# Mutating a minibinder against SirA

The target was the sporulation inhibitor of replication protein SirA, from Bacillaceae.

Target sequence: MRKYDMYIIKELFANFYYGREYFFYHLFKEYETANIKTKKILSKQIDYISSSIPAIQIYKQLIEQLQGRKDFIMNNGMFLVENSRGSVNFKIYPKKCVMQSTGTMDIDMIFMEALRKTEFNFLVVDLDNERFGWIKPMKDHHYLETLSSR

Starting binder sequence: SEEEEYAEEFANSPSLRVSAEEAKRILEINVEKEGLPLDEAKRLYIQAYYSVEEEDREKIRAVGRRLGLVK

Modelled complex:
């Protein structure tokens, strides 16, 4: 199973840390493993550097791109696509989006391509595999692999 | 507040606006059809209200009242 956390980083911090996005990965990774006291401190830092997810605009784009698919459903605020290639789900939270998938890597691209068509540039984070990258620009479908080779 | 932060972002980003019909549809799908929990639905309502043109905000408020999201 693959899991991606997706954030919109405020422009000031995205610009300041350009080329040093590993800072964001370490912050999110530290939060994942922190005790309750440290999580409270780290959550304030995460909230400070990230934007609230514009749920209306994201819903609009996802519905526009996916509504015609027969393998697409919505349930309890979660988006699901399931077919012979695998399964992928996507959910919007106040400060991040979460995507989980199984099967071939091209099933991940269904939501990533839809999000790429929004005006927002998500930082996509795979905490378990130390992979991260901006959803834009997505030239060769290898954005996570390119950044992780540093 | 969260509402004030969101309003500032949209006041400076007119390209992010949606039509009243789109906002209404998104609220109806998520609240009536998909059963979004009340607290999440109220947050979505606030976003919808500020995502439309000012002249359309009363239309969205009417939808919010009908859906039980605002008094």
């Amino acid at each position: 199973m693959r899991k991606y956390d997706m954030y919109i980083i405020k422009e000031l911090f995205a610009n300041f840390y350009y080329g040093r996005e590993y800072f964001f990965y370490h912050l999110f990774k530290e939060y994942e493993t922190a005790n309750i006291k440290t999580k409270k401190i780290l959550s304030k830092q995460i909230d400070y550097i990230s934007s609230s997810i514009p749920a209306i605009q994201i819903y609009k784009q996802l519905i526009e791109q996916l509504q015609g698919r027969k393998d697409f459903i919505m349930n309890n605020g979660m988006f699901l696509v399931e077919n012979s290639r695998g399964s992928v789900n996507f959910k919007i939270y106040p400060k991040k989006c979460v995507m989980q998938s199984t099967g071939t890597m091209d099933i991940d691209m269904i939501f990533m391509e839809a999000l790429r068509k929004t005006e927002f540039n998500f930082l996509v984070v795979d905490l378990d595999n130390e992979r991260f990258g901006w959803i834009k620009p997505m030239k060769d479908h290898h954005y996570l692999e390119t950044l992780s080779s540093r | 507040s969260e509402e004030e932060e969101y309003a500032e972002e949209f006041a400076n980003s007119p390209s992010l606006r949606v039509s009243a019909e789109e906002a209404k549809r998104i609220l109806e799908i998520n609240v009536e059809k998909e059963g979004l929990p009340l607290d999440e639905a109220k947050r979505l309502y606030i976003q919808a209200y500020y995502s439309v043109e000012e002249e359309d905000r009363e239309k969205i408020r009417a939808v919010g009242r009908r859906l039980g999201l605002v008094k």

All structures and binding effects were predicted by computer, and none was measured.

## Round 1: L16F

Adding L16F to the binder was predicted to make binding far weaker. In the loop after helix 1, leucine had rested against target E119 and F120 and made a backbone hydrogen bond to target Q57. The variant could not be placed reliably on SirA, so its contacts were unknown; the rigid, larger ring may not have fitted. The starting sequence remained the working design.

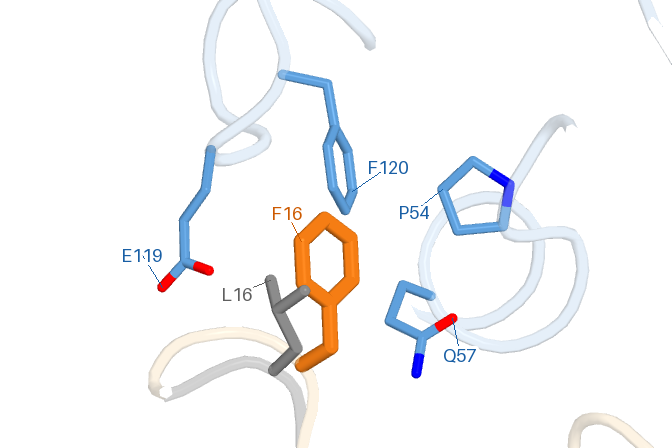
L16F laid onto the earlier design's pose, with the old side chain in gray, the new one in orange and target P54, Q57, E119 and F120 in blue. Only one of the repeated predictions is pictured each time, with dashes for its possible hydrogen bonds; the description keeps to bonds found in a majority of the models.

## Round 2: E34A

Next came E34A, in helix 2, which greatly improved predicted binding. Glutamate had lain against target M74 and N75. Alanine kept the M74 contact, and its backbone hydrogen-bonded to the backbone of target N76 and G77. The small side chain probably let the main chains approach each other.

Elsewhere, binder E40 gained a salt bridge to target K91, binder I29 reached target I63, and binder L16 exchanged target E119 for closer packing with Q57. E34A entered the working design.

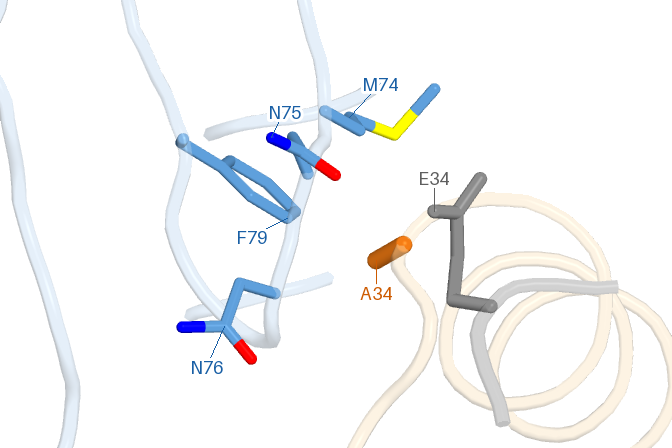
E34A beside target M74, N75, N76 and F79.

## Round 3: R43F

The predicted change in binding for R43F was an increase. Both residues at this helix 3 position met target P94, but an aromatic face probably suited the nonpolar proline ring better than a flexible, charged chain did. Binder L36 also gained contact with target G77, and binder E22 no longer sat near the like-charged target E64, although binder L16 lost its packing against target Q57. R43F was carried forward with E34A.

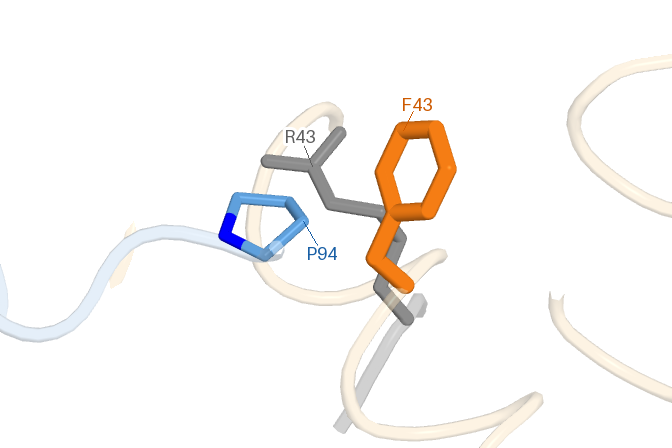
R43F beside target P94.

## Round 4: L44W

Putting L44W into helix 3 was expected to make binding much weaker. Leucine had sat against target I56 and Y59. Tryptophan reached target A55 and I92 as well, but the pose shifted. Binder L16 and F43 gained contacts, while binder E9 lost its hydrogen bonds and packing with target S52. The bulky indole seemed to make room for itself at the expense of helix 1. L44 stayed.

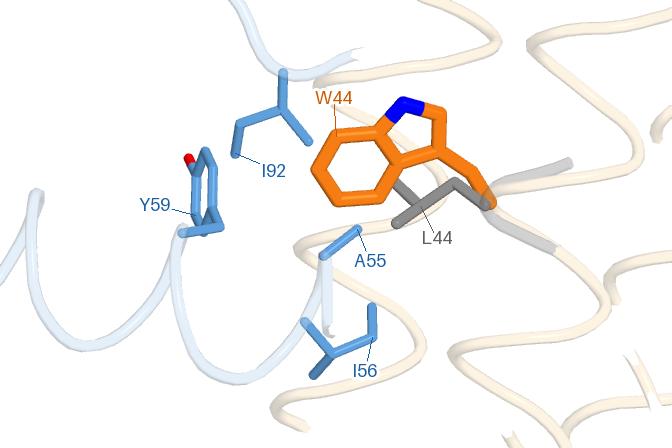
L44W among target A55, I56, Y59 and I92.

## Round 5: R17E

This round tested R17E, which sharply worsened modelled binding. Either residue at this loop position only grazed target Q57, so direct contacts did not explain the result. In helix 1, binder Y6 and E9 lost their packing against target S52, and E9 lost its hydrogen bond to that residue's backbone. The charge reversal may have acted indirectly, and it was dropped.

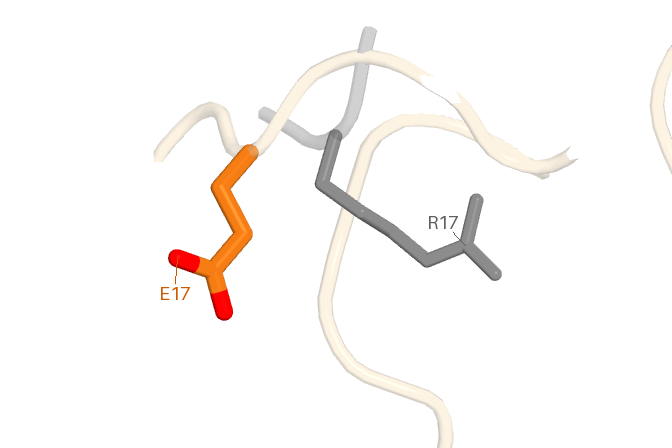
R17E, with no target residue close enough to be drawn.

## Round 6: A48T

For A48T, the computed change in binding was a large decrease. Alanine, in helix 3, had only brushed target I56, whereas threonine pressed against it, with no other contacts changing. The branched side chain may have crowded the site or placed a hydroxyl against a nonpolar surface; threonine also favors helices less than alanine does. The working design kept A48.

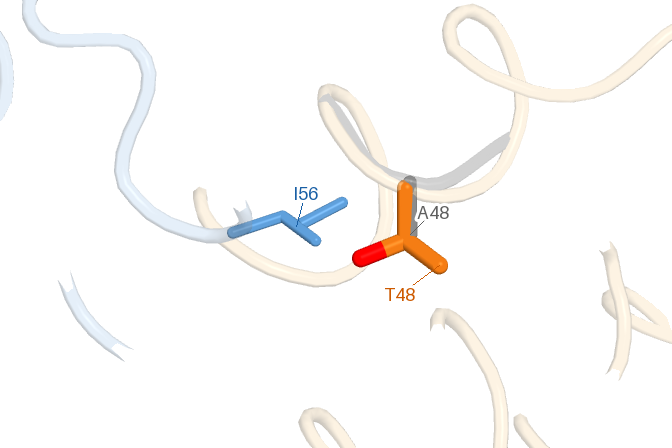
A48T beside target I56.

## Round 7: K33R

Adding K33R was predicted to leave binding about the same. Lysine and arginine at this helix 2 position each made only glancing contact with target M74. The swap preserved a long, positively charged side chain where the target apparently asked little of it. The mutation was not carried forward.

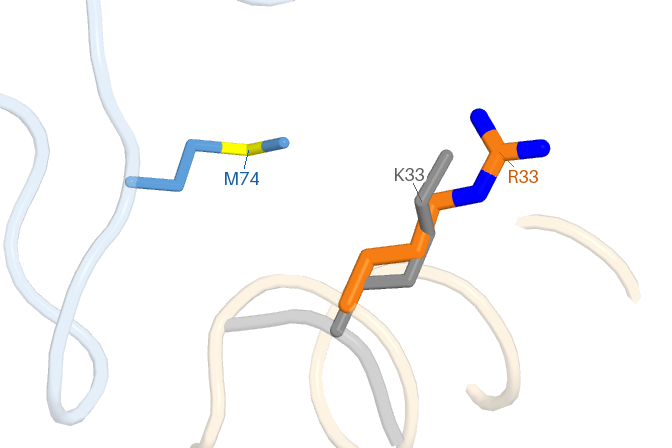
K33R near target M74.

## Round 8: N30E

Next was N30E, in helix 2, which made predicted binding far worse. Asparagine had leaned on target Y59. Glutamate kept that contact and extended to target F79, while binder L36 lost touch with target G77. Holding a carboxylate against aromatic rings probably cost more in lost hydration than the added contact returned. The working design was unchanged.

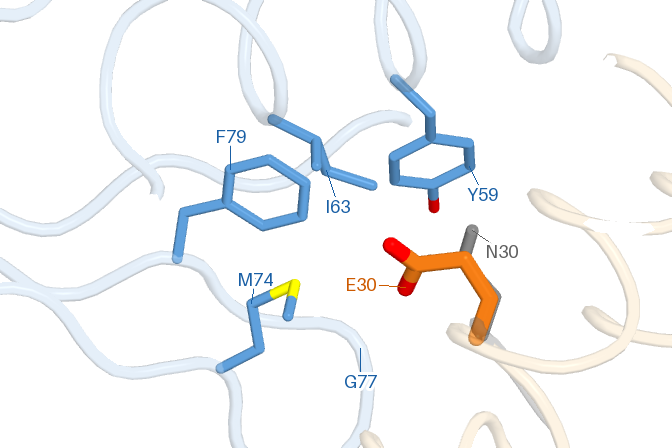
N30E with target Y59, I63, M74, G77 and F79.

## Round 9: A23I

The modelled effect of A23I on binding was a decrease. Despite its size, isoleucine at this helix 2 position skimmed target I56 just as alanine had. Binder E9, V18 and P37 lost packing with target S52, Q57 and N76, respectively. Binder L16 regained target E119, but binder E22 came near the like charge of target E64. The extra bulk seemed to disturb the wider fit, and A23 stayed.

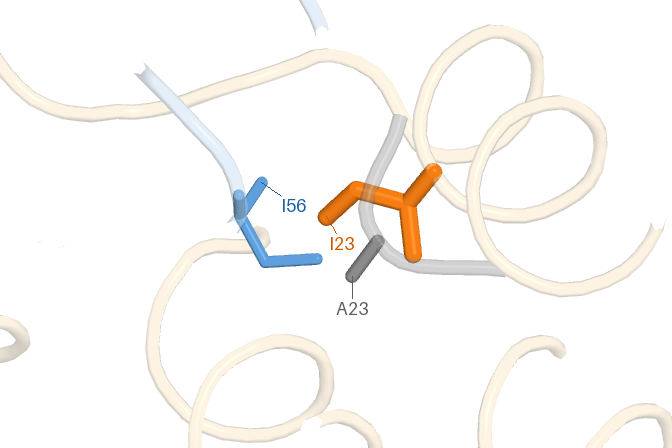
A23I near target I56.

## Round 10: F10K

Introducing F10K in helix 1 was expected to weaken binding greatly. Phenylalanine had rested against target S52, but lysine found no lasting partner. The neighboring binder E9 also lost its hydrogen bonds and packing with S52. Binder L16 picked up target E119, and binder E22 approached the like-charged target E64. The ring may have helped hold helix 1 in position, and F10 was retained.

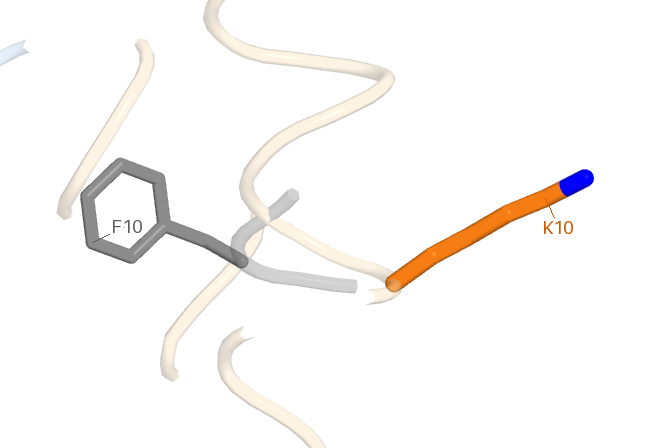
F10K, with the old binder laid onto the new pose and no target residue near enough to be drawn.

## Round 11: E40D

The next mutation was E40D, in helix 3, which strongly reduced computed binding. Glutamate had formed a salt bridge with target K91, which aspartate scarcely reached. Since the charge was the same, the loss of a methylene group pointed to reach as the problem. The salt bridge from binder E22 to target K60 also disappeared, as did the contact of binder L36 with target G77. E40 stayed.

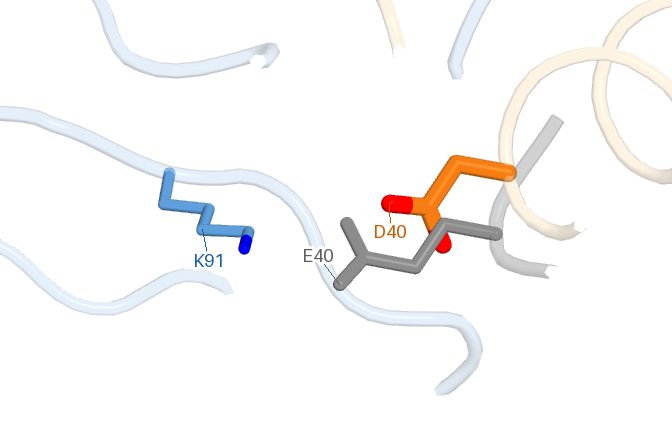
E40D beside target K91.

## Round 12: E9N

For E9N, the predicted change in binding was a large decrease. From helix 1, glutamate had nestled against target S52 and hydrogen-bonded to its backbone and side chain. Asparagine held no stable contact with the target, perhaps because it was shorter and uncharged. Binder V18, L36 and Q47 also lost packing with target Q57, G77 and P54, respectively. The mutation was set aside.

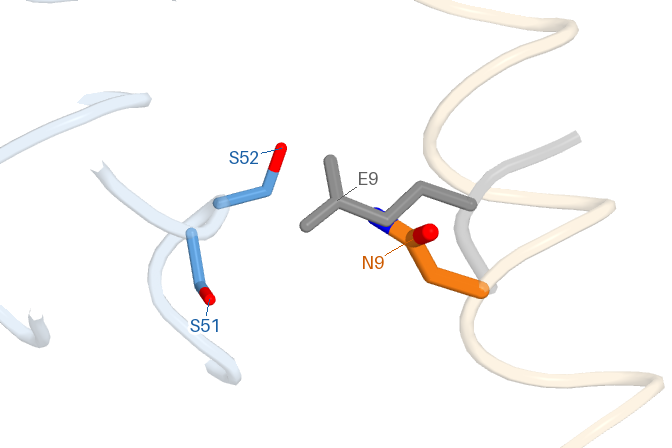
E9N near target S51 and S52.

## Round 13: E9I

Placing E9I at the same position was predicted to make binding far weaker. Isoleucine had no polar group to replace glutamate's hydrogen bonds to target S52, and it made no persistent contact of its own. Binder L16 and S51 gained interactions with target Q57, but binder F10, V18 and P37 lost packing. Nonpolar bulk appeared to be no substitute for the carboxylate, and E9 was kept.

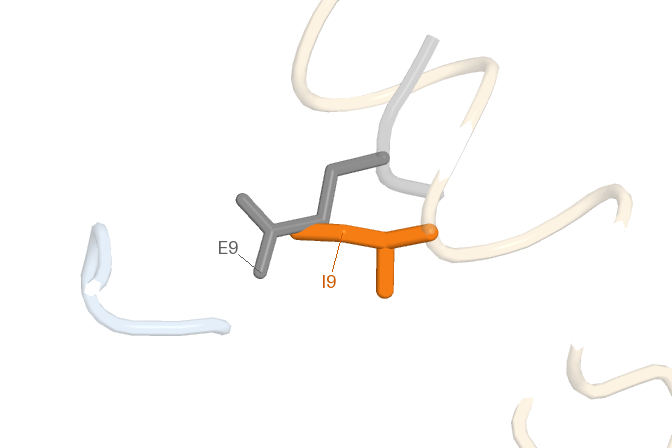
E9I, with the old binder laid onto the new pose and no target residue within drawing range.

## Round 14: N30Y

This round took up N30Y, which worsened predicted binding. Tyrosine kept asparagine's contact from helix 2 to target Y59 and added target F79, with no changes elsewhere. Glutamate had also reached F79 and fared poorly, which suggested that longer side chains crowded this spot, with charge perhaps an extra penalty. The working design stayed as it was.

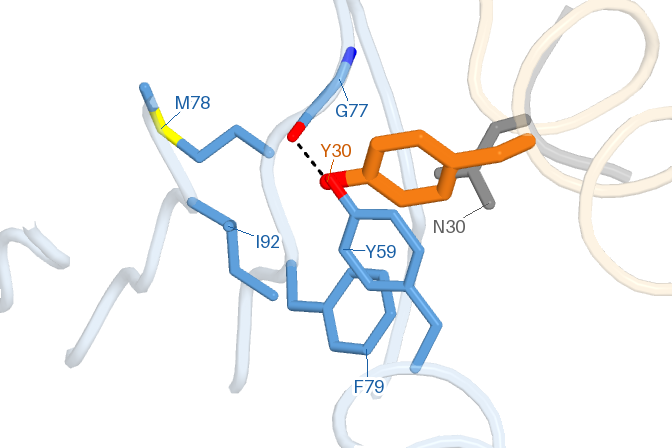
N30Y with target Y59, G77, M78, F79 and I92.

## Round 15: A34R

The computed effect of A34R on binding was a steep decrease. Alanine, at the end of helix 2, had touched target M74 and shared backbone hydrogen bonds with target N76 and G77. With arginine, no dependable binding arrangement emerged. Long side chains of either charge had now done worse than alanine, so size seemed the likelier obstacle. A34 was retained.

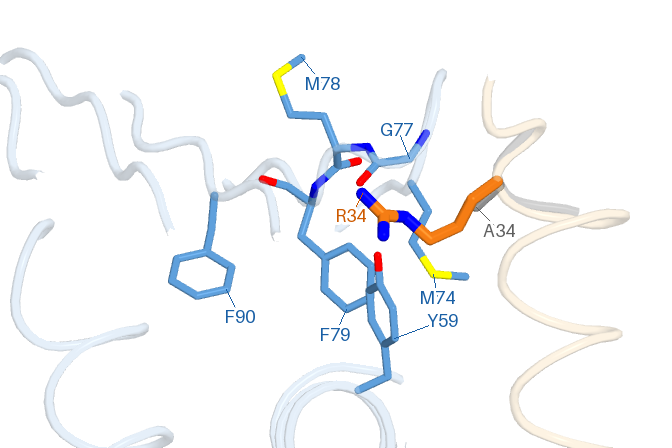
A34R laid onto the earlier design's pose, with target Y59, M74, G77, M78, F79 and F90.

## Round 16: E9S

Adding E9S to helix 1 was expected to make binding much weaker. Serine kept none of glutamate's hold on target S52. Binder F10, V18 and L36 lost packing too, although binder L16 and S51 gained interactions with target Q57. Taken with asparagine and isoleucine, this suggested a need for glutamate's length, its charge or both. E9 stayed in the working design.

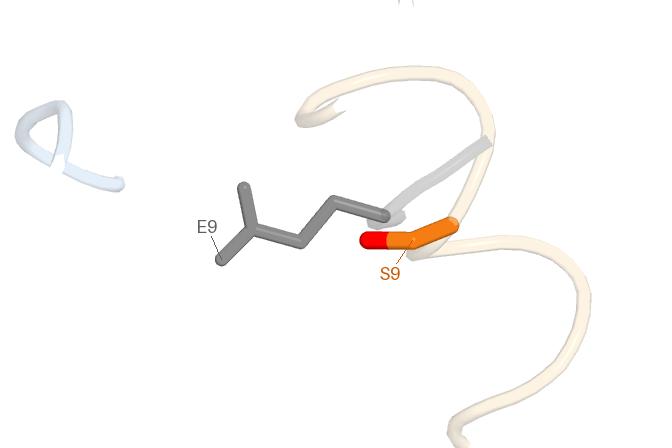
E9S, with the old binder laid onto the new pose and no target residue close enough to show.

## Round 17: N30V

Then came N30V, in helix 2, which improved modelled binding. Valine lay against target Y59 as asparagine had, so the contacts alone did not explain the gain. A compact, nonpolar side chain probably matched the aromatic ring better than an amide did, while avoiding the crowding suspected for glutamate and tyrosine. N30V joined the working design.

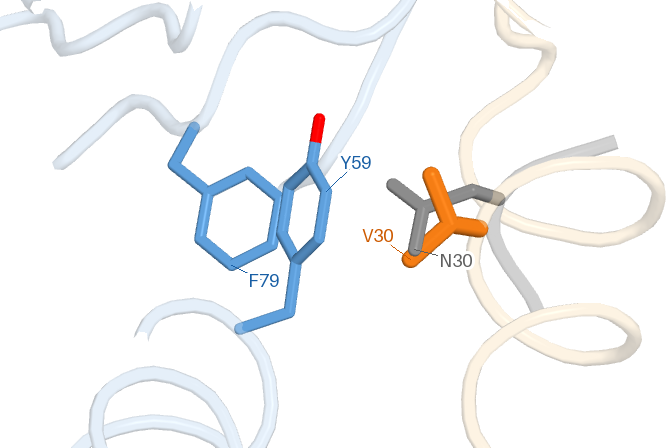
N30V beside target Y59 and F79.

## Round 18: G35S

The predicted change in binding for G35S was essentially none. In the loop after helix 2, glycine had lightly touched target N76 and G77, and serine added only an equally faint contact with target N75. Binder L36 and F43 lost packing with target G77 and P94, respectively, at no evident cost. The working design kept G35.

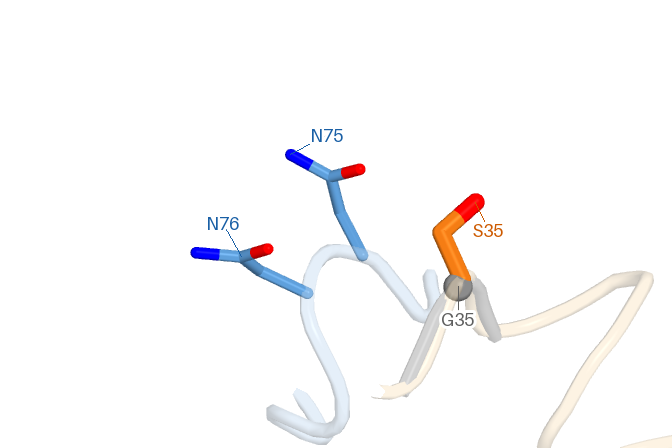
G35S near target N75 and N76.

## The final design

The best design carried N30V, E34A and R43F. It was predicted to bind far better than the starting binder, and its interface was modelled with confidence.

Final binder sequence: SEEEEYAEEFANSPSLRVSAEEAKRILEIVVEKAGLPLDEAKFLYIQAYYSVEEEDREKIRAVGRRLGLVK

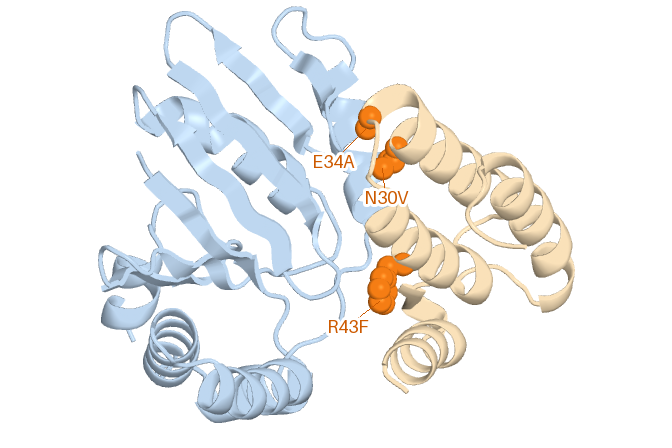
The whole final complex, with the target in pale blue, the binder in pale orange and the side chains that differ from the start as orange spheres.

## What SirA wanted from a binder

The predictions favored a nonpolar center, with binder V18, I26, V30, L44 and A48 covering the target helix around I56 and Y59. Compact valine did best at binder position 30, and an aromatic ring at position 43 suited target P94. Alanine was preferred at binder position 34, apparently because it allowed backbone pairing with target N76 and G77.

Around that center, the predictions favored glutamate at binder position 9, hydrogen-bonded to target S52 and flanked by binder F10, and at position 40, within reach of target K91. Binder L16 tied the first loop to target Q57 and F120. Binder Q47 hydrogen-bonded to the backbone of target I53, A55 and I56, although, like V18 and I26, it was never varied.

The predictions disfavored extra bulk at binder positions 16, 23, 44 and 48, long side chains at 30 and 34, shorter replacements for either glutamate, lysine at 10 and charge reversal at 17. Modest swaps at 33 and 35 made little difference. Touching more of the target was no guide to tighter predicted binding, which seemed to depend on side chains that fitted without displacing the surrounding polar contacts.